Designing a minibinder against cytochrome c oxidase subunit 5A

How can a small helical protein cover a hydrophobic patch that is interspersed with acidic side chains and exposed backbone? That is the problem posed by this site on mitochondrial cytochrome c oxidase subunit 5A from Caenorhabditis elegans. All structures and outcomes here are computational predictions, untested by experiment.

Target sequence: GHGDDIMEKWPADKFDNHFINYLNRPEIDGWEVRKALSELHDYDVIPDPKVVEAALRACRRVNDFALAVRFLEAIKIKCGAQKNRDTVYAYIVKQVEPVLKELGIDTPEQLGYGEPEFFVPEPEYWWEKKWYKDYGYDKHPNIQI

Starting binder, 71 residues: GAEEIVREARETVERQAADSGLSPRDRLRILDFTRLYLAAIRESLPDAETKREADEVMRQAREAFDALRRQ

Structure prediction before any mutation:
């Protein structure tokens, strides 16, 4: 039934490929990119590097580099609620670093959005406000490995 | 050491694959993060046996994740 077709129940590989295929469409527009990134972050996963690459390339295709930087910031927020966050965030950034250089996209750290500023700025995008609550920045992190 | 980290990750995955008492959402987060953390440290692991064990735990984490999602 309808439950079989819900993204929430999809295996991880199908989920990832859905977003990669959607983001890689050459005719994609800015609204579609924003919607896809919002939906991607609604689920309880940190995006795999291959999904991050597709997202970054889509942001460039629609000339929205601010969105690319905010997407990386959101990934850091997701990692920040977890033990060993720096290791996982660094891994993701390292895996997509060649893409970032190719596309001319600066990381939040390169733009001065280090730990204190990451902690301070009010989220610009509506999905970031949801993530701040979902990942416990208004509470203590409670998930440990 | 590295073997201890992989062993702890395996125990974590096994715990969350069973009924750990945590919400499905929290179990999914832990399974996903554990897999990604092992991926992050994989190339720094000291030998092929430890890398193979980490790969096995990552597969187990993904299988448990997918099974939990279907519920």
């Amino acid at each position: 039934g309808h439950g079989d077709d819900i993204m929430e129940k999809w295996p991880a590989d199908k989920f990832d490929n859905h977003f990669i295929n959607y983001l890689n469409r050459p005719e994609i527009d800015g609204w579609e990119v924003r919607k896809a990134l919002s939906e991607l972050h609604d689920y309880d996963v940190i995006p795999d590097p291959k999904v991050v690459e597709a997202a970054l390339r889509a942001c460039r295709r629609v000339n929205d580099f601010a969105l690319a930087v905010r997407f990386l910031e959101a990934i850091k927020i997701k990692c920040g609620a977890q033990k060993n966050r720096d290791t996982v965030y660094a891994y993701i950034v390292k895996q997509v670093e060649p893409v970032l250089k190719e596309l001319g996209i600066d990381t939040p750290e390169q733009l001065g959005y280090g730990e204190p500023e990451f902690f301070v700025p009010e989220p610009e995008y509506w999905w970031e406000k949801k993530w701040y609550k979902d990942y416990g920045y208004d509470k203590h992190p409670n998930i440990q490995i | 050491g590295a073997e201890e980290i992989v062993r702890e990750a395996r125990e974590t995955v096994e715990r969350q694959a069973a009924d750990s008492g945590l919400s499905p959402r929290d179990r999914l987060r832990i399974l996903d993060f554990t897999r990604l953390y092992l991926a992050a440290i994989r190339e720094s692991l000291p030998d092929a046996e430890t890398k193979r064990e980490a790969d096995e735990v990552m597969r187990q984490a993904r299988e448990a994740f997918d099974a939990l999602r279907r519920q």

The binder's second helix lays F33, L36, Y37, A39 and A40 across a target surface that includes I46, T87, V88 and Y91, while its arginines pair with target D44 and D48. The third helix meets the target between E8 and D13. Each candidate is made from the running best, initially this design.

The short version for Y37S with R70D: likely much worse binding. In the second helix, binder Y37 rests against target N84, T87 and V88, whereas serine only grazes V88. Position 70, in the third helix, hardly reaches target K9 either way. Losing the ring's broad surface is the plausible cause, though the substitutions are not separated.

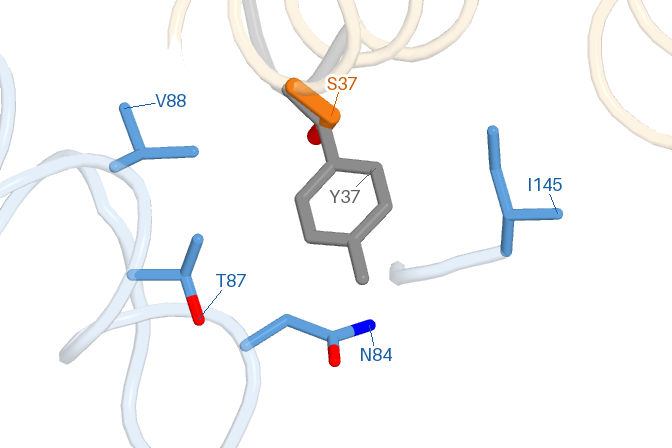
Y37S beside target N84, T87, V88 and I145, with the old side chain gray, the new one orange and target residues blue. Dashes in these pictures mark polar contacts in a single prediction; the discussion ignores those that don't recur across predictions.

Computed against the running best, P24R with R70A is slightly positive for binding. Proline 24, in the second helix, has no lasting target contact, but arginine forms a salt bridge with target E8 and a hydrogen bond to its backbone. These probably explain the gain, since binder A70 still only brushes target K9. Both substitutions are carried forward.

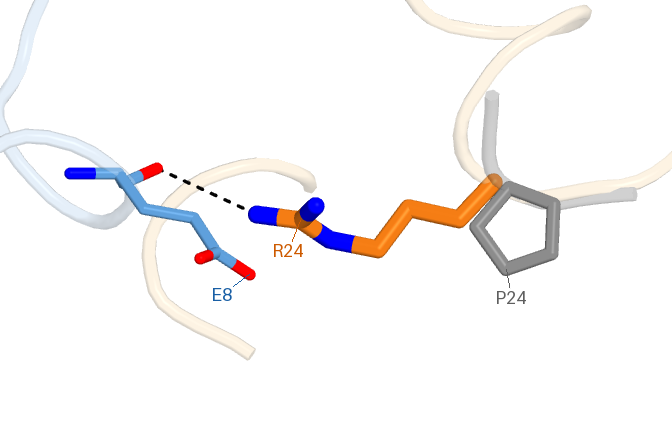
P24R and target E8.

When introduced together, Q16E, D32E, R59A and A70R are predicted to impair binding. Binder D32, in the middle of the second helix, sits against target V45 and hydrogen-bonds to the backbone of I46. Glutamate, one methylene longer, loses both contacts and brings its negative charge near target D48, which suggests repulsion. The other three positions make little or no contact. The running best stands.

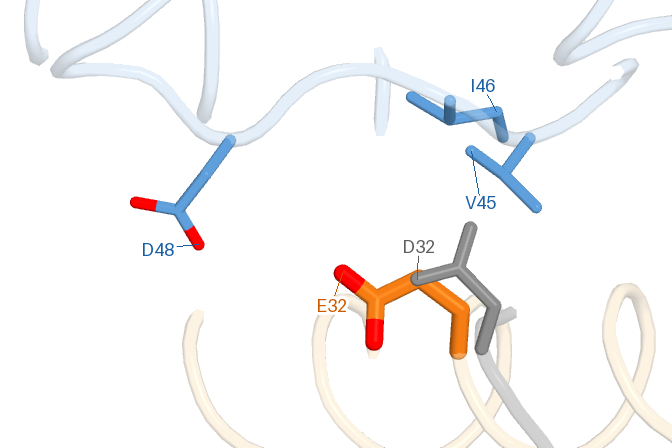
D32E with target V45, I46 and D48.

In short, T12V, D26A, D32N and Q60R likely give slightly better binding. The pose shifts, but binder N32 preserves the contacts with target V45 and I46. Asparagine offers aspartate's size without its charge, which may suit this acidic neighborhood. Binder V12 lightly touches target Y137, and positions 26 and 60 have no steady partner. No single substitution can take the credit, and all four are kept.

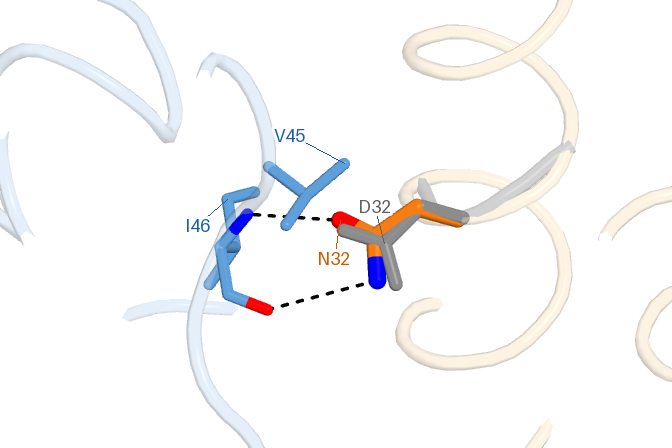
D32N near target V45 and I46, with the old binder laid onto the new pose.

Compared with the running best, D47N with T50L computes as roughly flat for binding. Position 47 lies in a loop and position 50 in the third helix, and neither engages the target before or after. As the pose shifts, binder R25 gains a salt bridge to target D134 while binder R29 loses its packing against target D44. Neither substitution is retained.

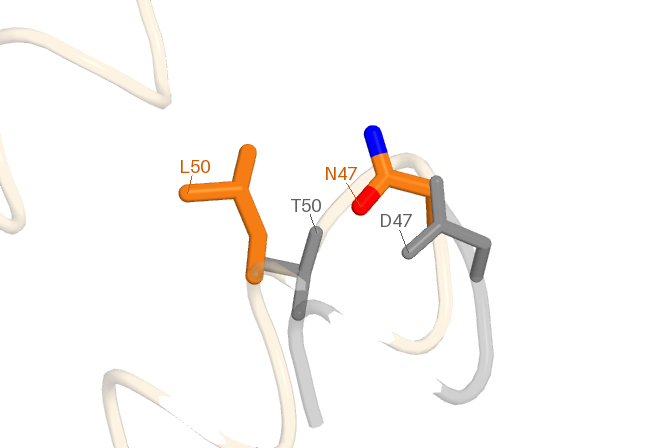
D47N and T50L, with no target residue close enough to draw.

Introducing I5R and E11Q improves predicted binding. In the first helix, binder I5 gives up its contact with target H140, and neither new side chain finds a steady partner. The binder shifts, bringing its I30 against target I143 and its F33 against target Q82. The benefit may be indirect, as contacts at the substituted positions do not explain it. This candidate becomes the running best.

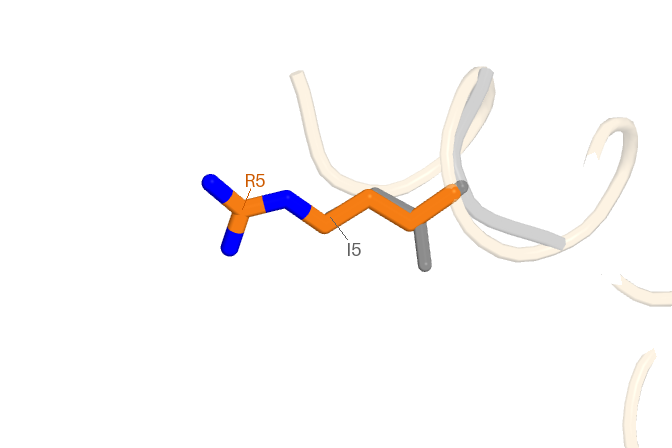
I5R, with the old binder laid onto the new pose.

The short version for R15E, A26R, N32Q and A70R: likely far worse binding. Binder Q32 keeps the backbone hydrogen bond and lies against target V45 and I46, while the other three positions scarcely engage the target. Elsewhere, binder R29, I30 and F33 lose their packing with target Y135, I143 and I46, respectively. The longer glutamine may disturb its neighbors, but four simultaneous substitutions leave the cause uncertain. All are dropped.

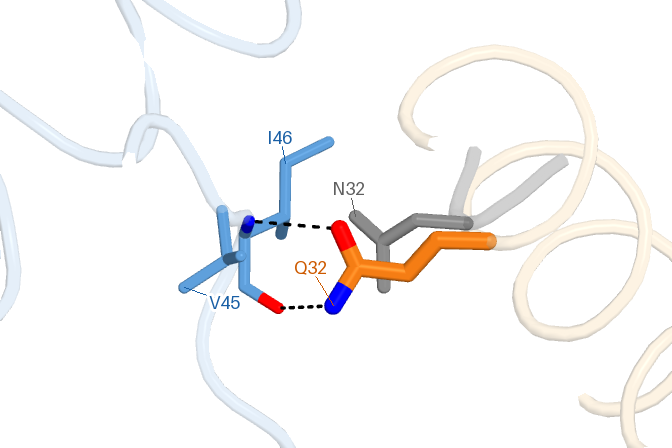
N32Q beside target V45 and I46.

Computed against the running best, V12N, L22S, L36I and A40M are strongly negative for binding. No reliable pose emerges, so only the old contacts can guide us. Binder V12 skims target N142 and I145, and loop residue L22 meets target H140. Binder L36 nestles against target I46 and V88, and binder A40 against target T87 and Y91. Branching near the backbone at 36 or extra bulk at 40 could spoil that fit, but this is conjecture. The candidate is set aside.

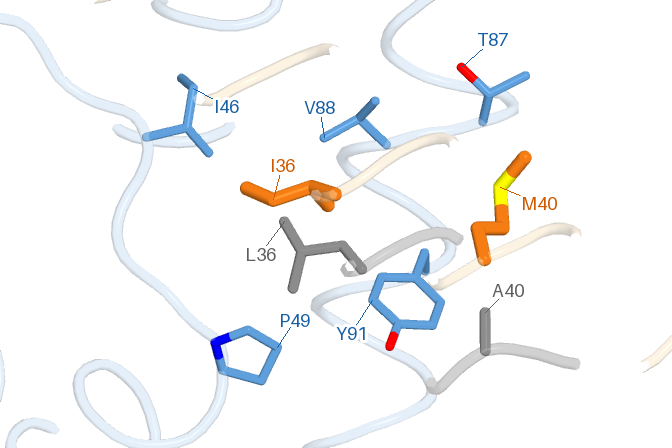
L36I and A40M with target I46, P49, T87, V88 and Y91.

Placed in this binder, L22A and N32Q are expected to weaken binding. Alanine loses the loop's contact with target H140, while glutamine keeps the contacts with target V45 and the I46 backbone. The pose shifts, and binder R29, I30 and F33 lose the same packing as in the earlier glutamine candidate. Either substitution could be responsible, and neither is kept.

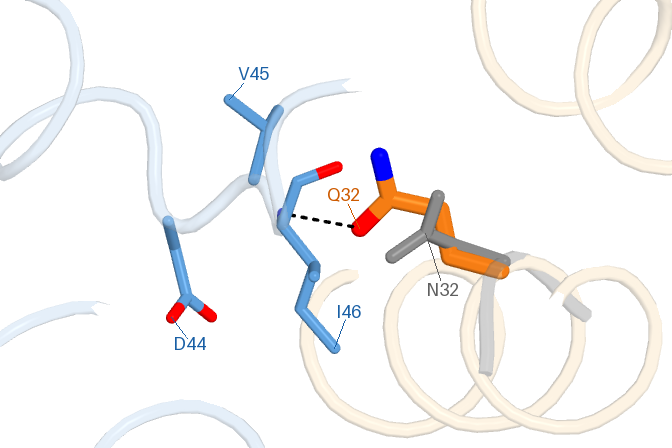
N32Q with target D44, V45 and I46.

In brief, R15E, R24P, L28R and D66E likely mean much worse binding. Proline 24 still touches target E8 but cannot donate a hydrogen bond to it. In the third helix, E66 loses aspartate's packing against target P11 and its bond to the A12 backbone. Position 15 stays out of contact. The pose shifts, and binder R28 gains hydrogen bonds to the backbone of target M7 and W10, yet these apparently fail to repay the losses. The running best is unchanged.

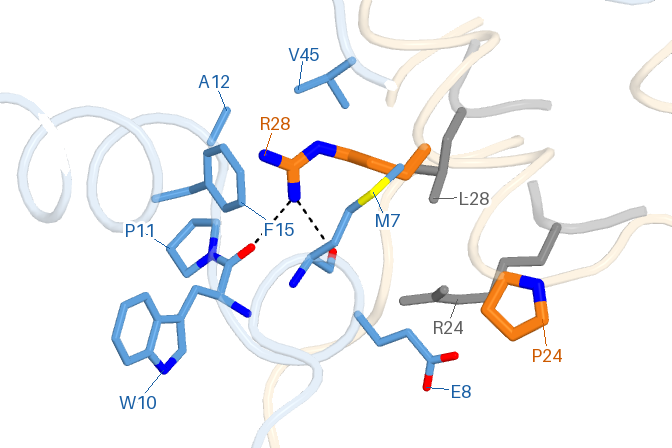
L28R and R24P with target residues including M7, E8, W10 and A12.

Against the running best, the computed outcome for V12T with D19G is about neutral for binding. Binder V12 has only glancing contact with target N142 and I145, which threonine loses, and loop position 19 has no steady contact in either form. Binder I30 also leaves target I143, suggesting that this contact is not decisive by itself. Neither substitution is adopted.

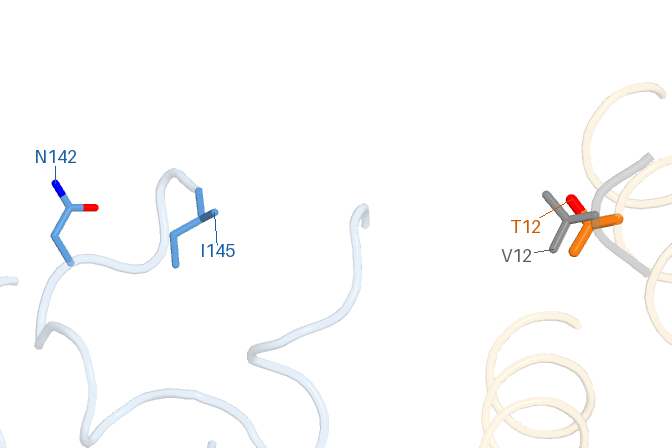
V12T near target N142 and I145.

When introduced into this binder, A40G and A70R slightly impair predicted binding. Without alanine's methyl group, position 40 hardly reaches target T87 and Y91, while position 70 remains marginal at target K9. The pose also shifts. Lost packing and glycine's weaker preference for helices could both contribute, and the pair is discarded.

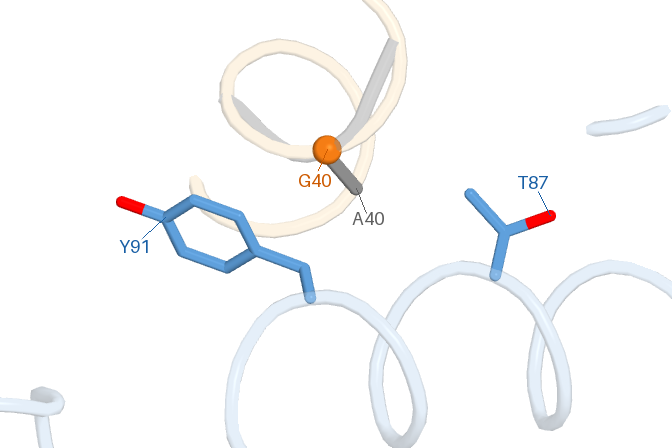
A40G beside target T87 and Y91, with the old binder laid onto the new pose.

The short version for Q16E with A40G: likely worse binding. Glycine again loosens the contact with target T87 and Y91 in a shifted pose. Position 16, in the first helix, has no steady partner before or after, so its contacts do not explain why this decline is larger. Both glycine candidates point toward alanine at 40, although neither isolates it. The running best stays.

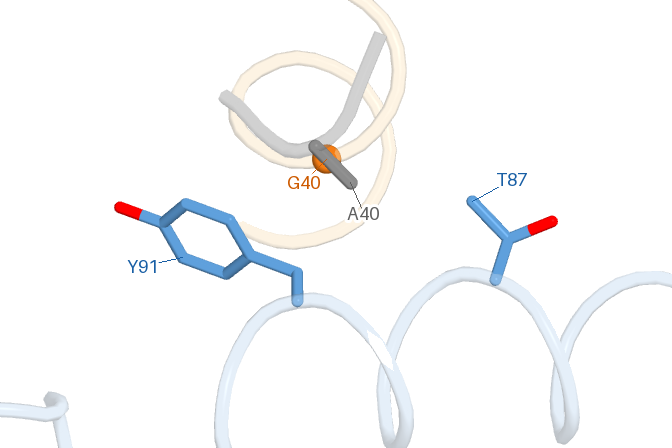
A40G with target T87 and Y91.

Computed against the running best, N32E with R59A is negative for binding. Glutamate again forfeits the contacts with target V45 and the I46 backbone and approaches the like charge of target D48. Binder position 59, in the third helix, has no lasting contact either way, making position 32 the stronger suspect. However, R59A accompanies glutamate in both candidates that carry it, so its share is unknown. Neither substitution is kept.

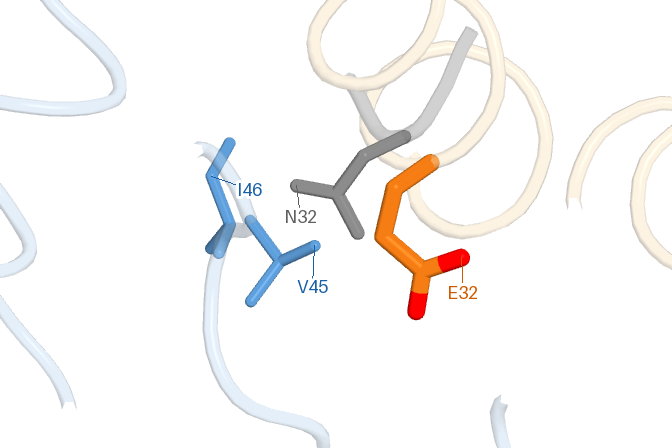
N32E beside target V45 and I46.

The overall best design carries I5R, E11Q, T12V, P24R, D26A, D32N, Q60R and R70A. It is predicted to bind far better than the start, with a confidently modelled interface.

Final sequence: GAEERVREARQVVERQAADSGLSRRARLRILNFTRLYLAAIRESLPDAETKREADEVMRRAREAFDALRAQ

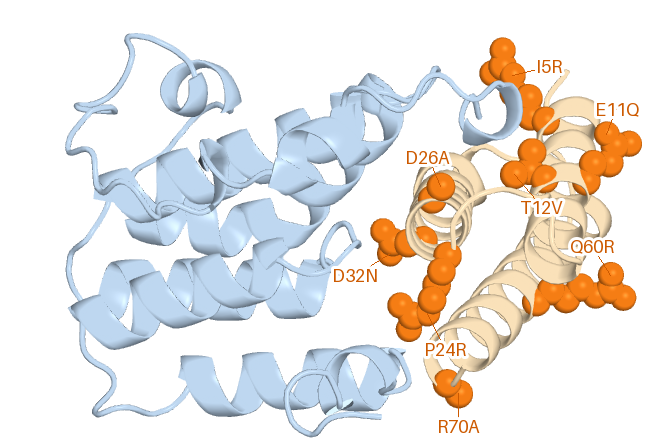
The whole final complex, with the target pale blue, the binder pale orange and side chains that differ from the start as orange spheres.

The predictions favor a second helix with a closely fitted hydrophobic face: binder F33 and L36 against target I46 and V88, an aromatic ring at 37 over target N84, T87 and V88, and alanines at 39 and 40 against target Y91. At binder position 32, they favor a short polar side chain, asparagine in the best design, that hydrogen-bonds to the target's I46 backbone.

Around this core, the favored design places R24, R25, R35 and R62 by target E8, D134, D48 and D13, respectively. Binder D66 and R69 bond to exposed target backbone, and binder L22 covers target H140. Several of these positions are never varied, so their roles rest on modelled contacts alone. Bearing in mind that the substitutions come in groups, the predictions argue against glutamate or glutamine at 32, serine at 37, glycine at 40 and small residues at 22, and more tentatively against isoleucine at 36, methionine at 40 and a longer acid at 66.